User: The target is an HD domain-containing protein from Eubacterium.

Target sequence: MEQSLLIHKAIVYATKAHAGQKRKASDVDYISHPMEVMEILALNNASINLRIAGILHDTVEDTQVTIEDIEKNFGSEVRTLVASHTEDKSKTWHERKQHTVDFLKTATLEEKLLALADLIANARSILYDMDILGDDVWSRFKATKEEEEWYYNGILDSVKEFKTDEKYEKLYKEAEKLCSKIFE

Starting binder: MSEEDRAEIARLEVRLRKLRAMARQVERLAADEDGGLSPEQYHEIMTMLFIALLKTAVRIQELRQR

In silico complex, binder last:
């Protein structure tokens, strides 16, 4: 009961934060992306804090919300999870993605699962748009298709313990299949 | 898991796909400069879809654990 109210609070918070900001030209799935990340986490029985982090994971990156706001409203565990997805924008694309790949190798199970759910949601979005745009889908990205493939495979390698985890192996296999489809 | 539960999961999975498709379509409409959605309408619609998606996913997960 109380968990249901906290997740609803997170949903309202996230949609308000995102709706209050101009969409970035690079945003393909603005609010629908955190919706799908939350869906994947819920279907896989993620903790309440991890589901909330999925809902909020782009708010600091994309809106006026600060990491301190996240902690104030949702606590230190949610803060830690959201912070694990916050990039240093002073770095190049490759530096930021290399940092993420390296971080995930020693990240917690929940941080790895958030990254896997995020990857799946992004890959599904690309696949959906490929049905409409074909290869032109890649023109929306600052990085090349080959650079994106390197990054996605890097994440999969960094969380490869899921490949043999009875609880998450099906989810990992779905991620592999999606990557194969979008990068073929 | 009972046949009734399995059938309900299948119906909820269809609903989940429809909710995702609706959300994506609203998102594309909002991204269009002339899409006809105010920021307020966008916020309200996406909040409703987000909550519906959550309830559907939670119900599926609950049934799978029986």

Expert: All structures and binding outcomes here come from computation, not measurement.

User: Is my colleague right that the binder's Arg28Pro mutant binds more poorly than the parent sequence?

Expert: Yes, far more poorly, by prediction. Arg28 forms salt bridges with the target's Asp29 and Asp129 and hydrogen-bonds to its Val28 backbone. Proline offers neither and probably distorts the first helix. No reliable complex emerges, so the parent stays.

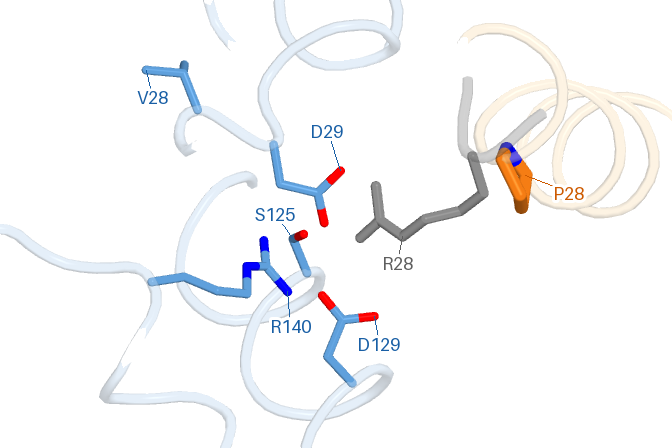
Arg28Pro, with the old side chain gray, the new one orange, and target residues including Val28, Asp29 and Asp129 blue. Here and below, any dashes link polar atoms that lie close in one sampled model; the text follows the consensus of the predictions, so the two can differ.

User: Would Ala23Asn hurt binding?

Expert: Yes, it is predicted to hurt badly. Ala23 rests against the target's Met35, where a larger, polar group may not fit. The mutant cannot be placed with confidence and is dropped.

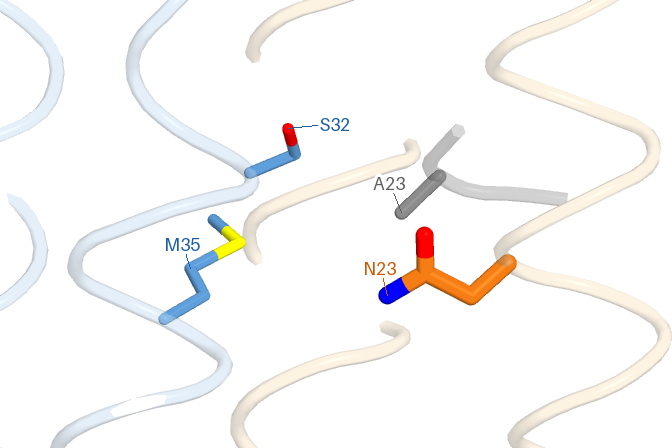
Ala23Asn beside target Ser32 and Met35.

User: Is Glu27Gly bad news?

Expert: Yes, modelled binding weakens. Glu27 pairs with the target's Arg23 and hydrogen-bonds to its Tyr30 and Ile31 backbone. Glycine gives up these likely anchors and only grazes target Val28. We keep glutamate.

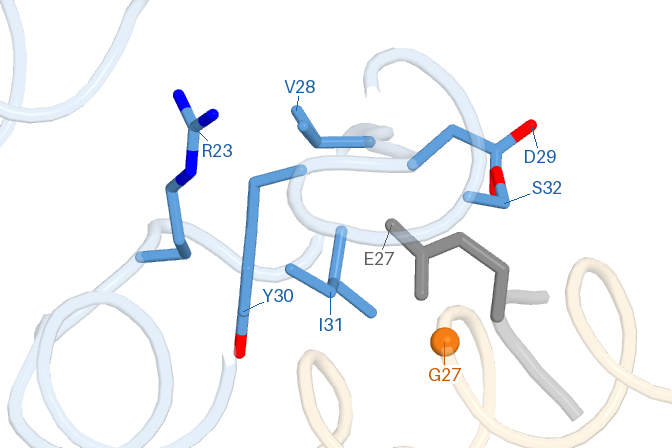
Glu27Gly with target Arg23, Val28, Tyr30 and Ile31.

User: Should Phe50Pro go into affinity maturation?

Expert: No, it is expected to undermine binding severely. Phe50, on the second helix, fills a largely hydrophobic pocket formed by target Ile11, Thr15, Ile31, Pro34, Met35, Met38 and Ile55. Proline probably empties the pocket and kinks the helix, and no dependable complex results.

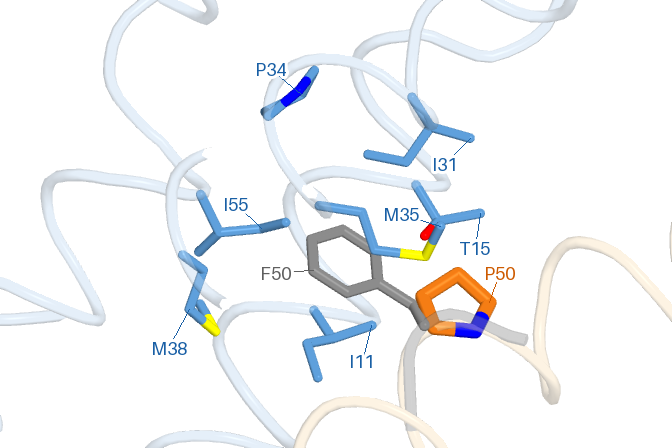
Phe50Pro among target Ile11, Ile31, Met35, Met38 and Ile55.

User: Which way does binding move with Phe50Leu?

Expert: Sharply downward in the prediction, so Phe50 stays. Leucine remains in the pocket but loses the target's Thr15, Pro34 and Met38, while binder Tyr42 loses its hydrogen bond to the target's Ile31 backbone. Hydrophobicity alone seems insufficient; reach and shape probably matter too.

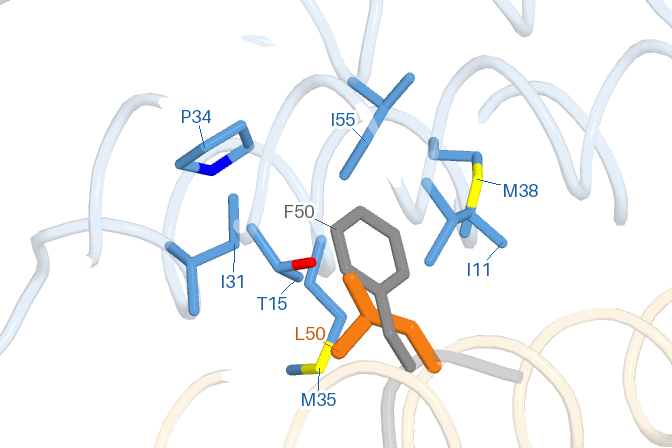
Phe50Leu with target Ile11, Thr15, Pro34 and Met38.

User: My colleague thinks Leu16Gln weakens binding. Do you agree?

Expert: Yes, the predicted loss is large, and the mutant is set aside. Leu16 lies against the target's Glu39 and Leu43. Glutamine may give up hydrophobic contact without adding a compensating charge, though there is no trustworthy complex to check.

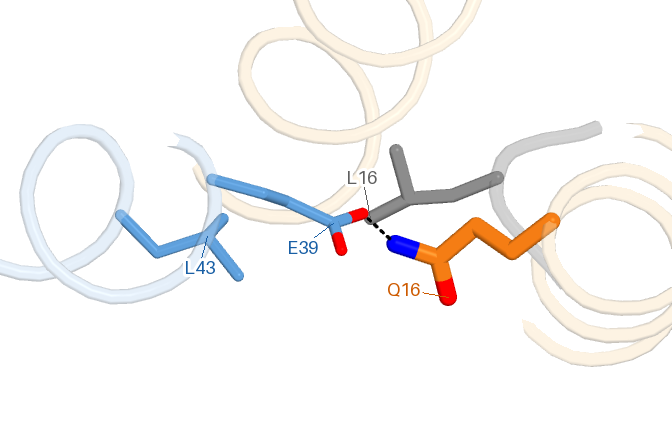
Leu16Gln near target Glu39 and Leu43.

User: Would Ala23Ile hurt?

Expert: Yes, it is predicted to hurt greatly, so alanine stays. Isoleucine keeps the target's Met35 and adds Ser32, but binder Tyr42, His43 and Met46 all lose interactions. Together with the asparagine result, this suggests that bulk here disturbs how the binder sits.

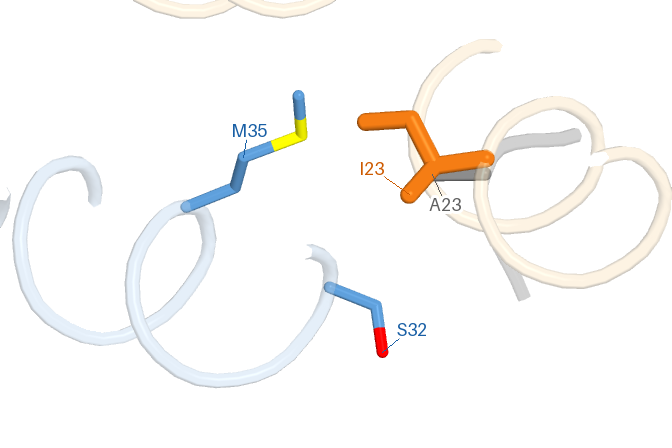
Ala23Ile beside target Ser32 and Met35.

User: Is Pro39Tyr bad news for binding?

Expert: Yes, computed binding falls, and proline is retained. Pro39 only brushes the target's Ala19, whereas tyrosine reaches its Lys22. Binder Arg28 gains a hydrogen bond to target Tyr128, but binder Tyr42 loses its backbone bond to target Ile31, which may outweigh the gains.

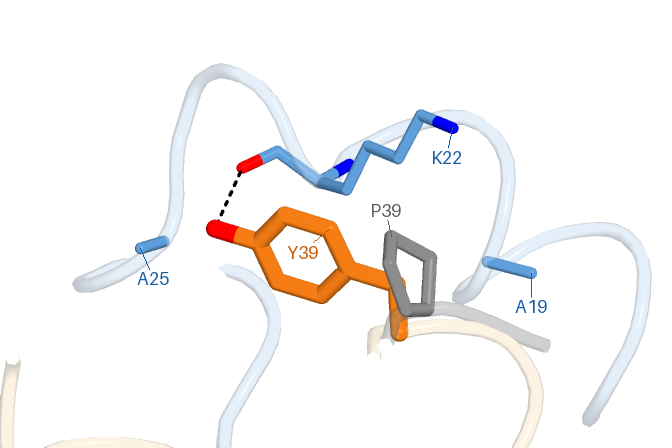
Pro39Tyr with target Ala19, Lys22 and Ala25.

User: Does Arg28Ser belong in affinity maturation?

Expert: No, predicted binding suffers heavily, with no credible complex. Serine is short and uncharged, so it cannot form salt bridges with the target's Asp29 and Asp129. Since it disturbs a helix less than proline does, losing arginine itself probably matters in both mutants.

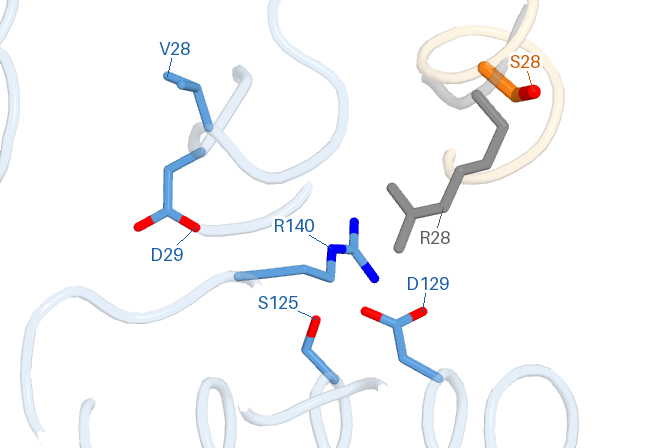
Arg28Ser with target Val28, Asp29 and Asp129.

User: What is the direction of change for Leu16Lys?

Expert: Essentially none is predicted, so the parent stands. Lysine loses leucine's contact with target Leu43 but forms a salt bridge with target Glu39. That trade, unavailable to glutamine, may explain why it breaks even.

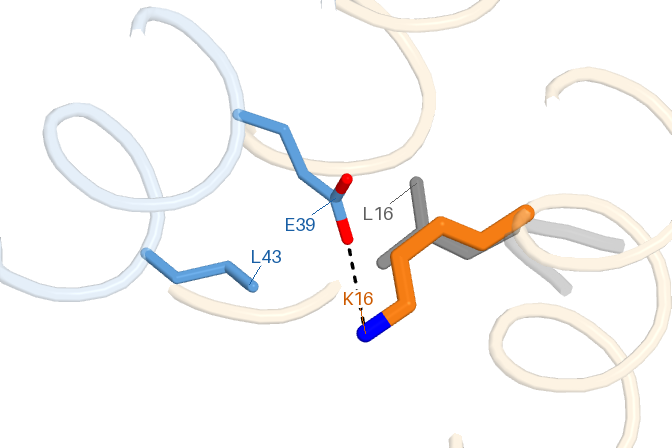
Leu16Lys near target Glu39 and Leu43.

User: Is it true, as my colleague believes, that Glu27Asp binds more poorly?

Expert: No, it is predicted to bind more strongly and becomes the parent sequence. Aspartate gives up the salt bridge to target Arg23 and sits near the like-charged Asp29. However, it keeps the bonds to the target's Tyr30 and Ile31 backbone and adds hydrogen bonds to Ser32, both backbone and side chain. That fuller network plausibly accounts for the gain.

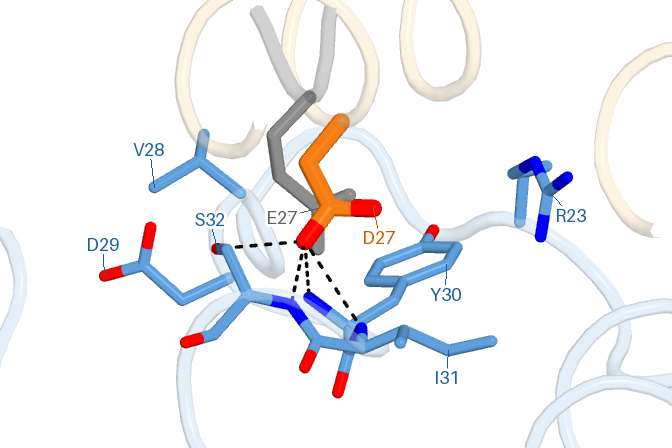
Glu27Asp with target Arg23, Asp29, Tyr30, Ile31 and Ser32.

User: Would Tyr42Gln, Ile51Leu, Leu53Tyr and Gln61Ile together hurt?

Expert: Yes, they are predicted to hurt severely and are dropped. In the parent, Tyr42 meets the target's Ala19 and Ile31, Ile51 its His8 and Ile11, Leu53 its Met35 and Glu39, and Gln61 its Leu43 and Asn45. The mutant has no reliable placement, and no single replacement can be blamed.

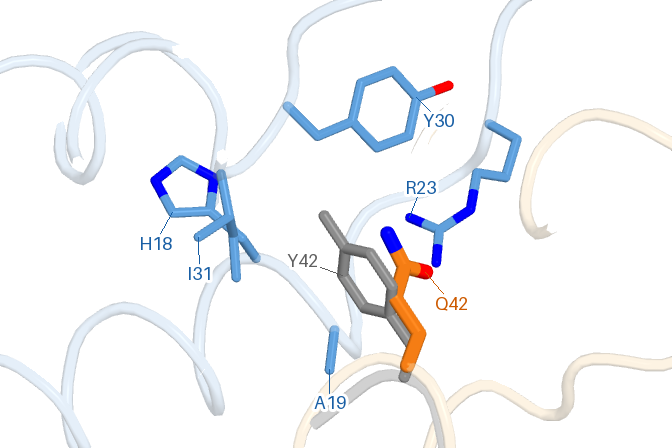
Tyr42Gln, laid onto the earlier design's pose, with target Ala19, Tyr30 and Ile31.

User: Is Leu53Val alone bad news?

Expert: No, it is good news for predicted binding, and this mutant is the new parent. Valine keeps leucine's contacts with target Met35 and Glu39 and adds Met38, while binder Gln61 gains a hydrogen bond to target Asn45. The smaller side chain may let the helices settle together more snugly.

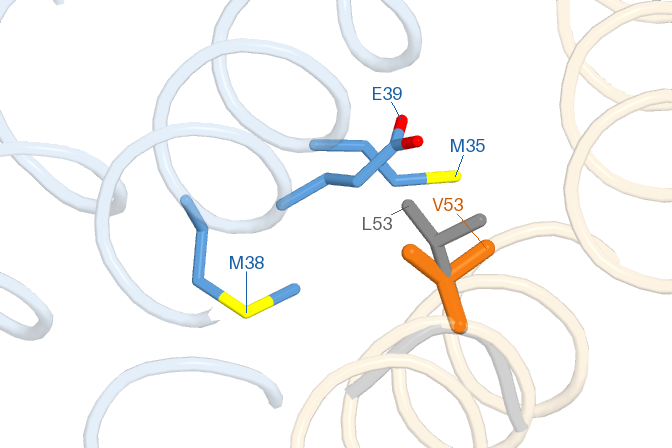
Leu53Val with target Met35, Met38 and Glu39.

User: Should His43Gln, Phe50Met, Leu54Glu and Gln61Val go into affinity maturation together?

Expert: Yes, the set is expected to boost binding and is carried forward. Gln43 stays against target Thr15 and Lys16 without histidine's hydrogen bonds. Met50 touches less of the pocket than phenylalanine but, unlike leucine, still reaches target Met38. Glu54 gives up target Ile11, keeps Ile7 and Met38, and forms a salt bridge with Arg51. Val61 trades the hydrogen bond to target Asn45 for contact with Leu43. The salt bridge is an appealing explanation, but no replacement is isolated.

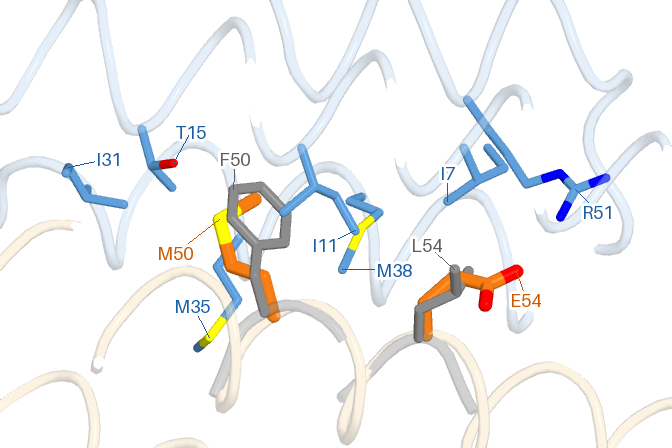
Phe50Met and Leu54Glu with target Ile7, Ile11, Met35, Met38 and Arg51.

User: Which way does binding go with Asp27Glu?

Expert: Neither way, by prediction, so aspartate stays. Glutamate recovers the salt bridge to target Arg23 and this time also makes the hydrogen bonds to Ser32. That suggests the network matters more than which acid provides it.

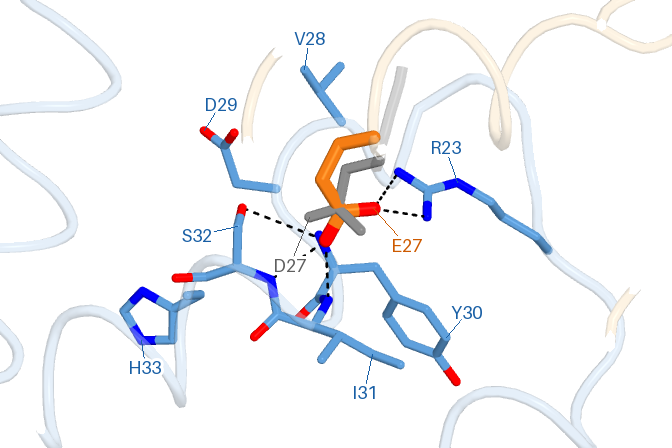
Asp27Glu with target Arg23, Tyr30, Ile31 and Ser32.

User: My colleague expects Ile51Leu to bind more poorly. Is that so?

Expert: No, computed binding is comparable, and the parent is kept. Both side chains lie against the target's His8 and Ile11, a patch that seems to accept either shape.

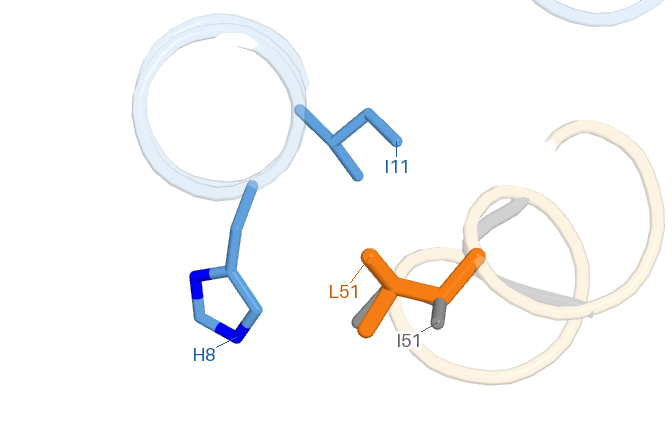
Ile51Leu beside target His8 and Ile11.

User: Which design is best overall?

Expert: The one carrying Glu27Asp, His43Gln, Phe50Met, Leu53Val, Leu54Glu and Gln61Val. It is predicted to bind far better than the starting binder, with a confidently modelled interface.

Final binder: MSEEDRAEIARLEVRLRKLRAMARQVDRLAADEDGGLSPEQYQEIMTMLMIAVEKTAVRIVELRQR

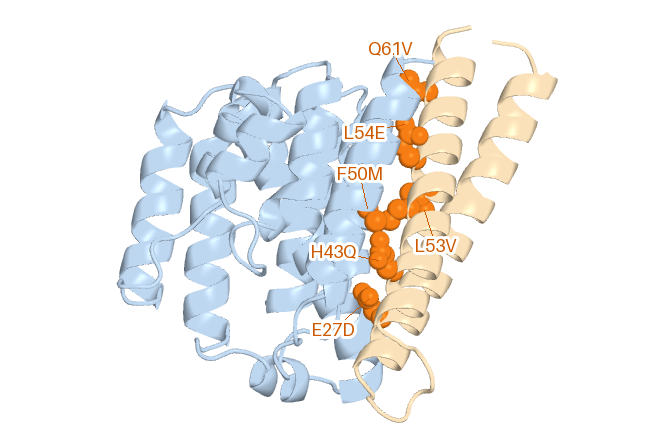
The final complex, with the target pale blue, the binder pale orange, and side chains differing from the start as orange spheres.

User: What does this target want from a binder?

Expert: On the binder's first helix, the predictions favor arginine at 28 facing the target's Asp29 and Asp129, an acid at 27 bonding to its Tyr30 to Ser32 stretch, and a small alanine at 23 against its Met35. Position 16 accepts leucine or lysine beside target Glu39.

On the second helix, they favor a hydrophobic residue at 50 that reaches target Met38, a compact valine at 53, and isoleucine or leucine at 51. Tyr42's bond to the target's Ile31 backbone looks worth preserving, since several weaker mutants lose it. Gln43, Met50, Glu54 and Val61 are supported only as a group.

They disfavor proline or serine at 28, glycine at 27, larger residues at 23, glutamine at 16, tyrosine at 39, and proline or leucine at 50.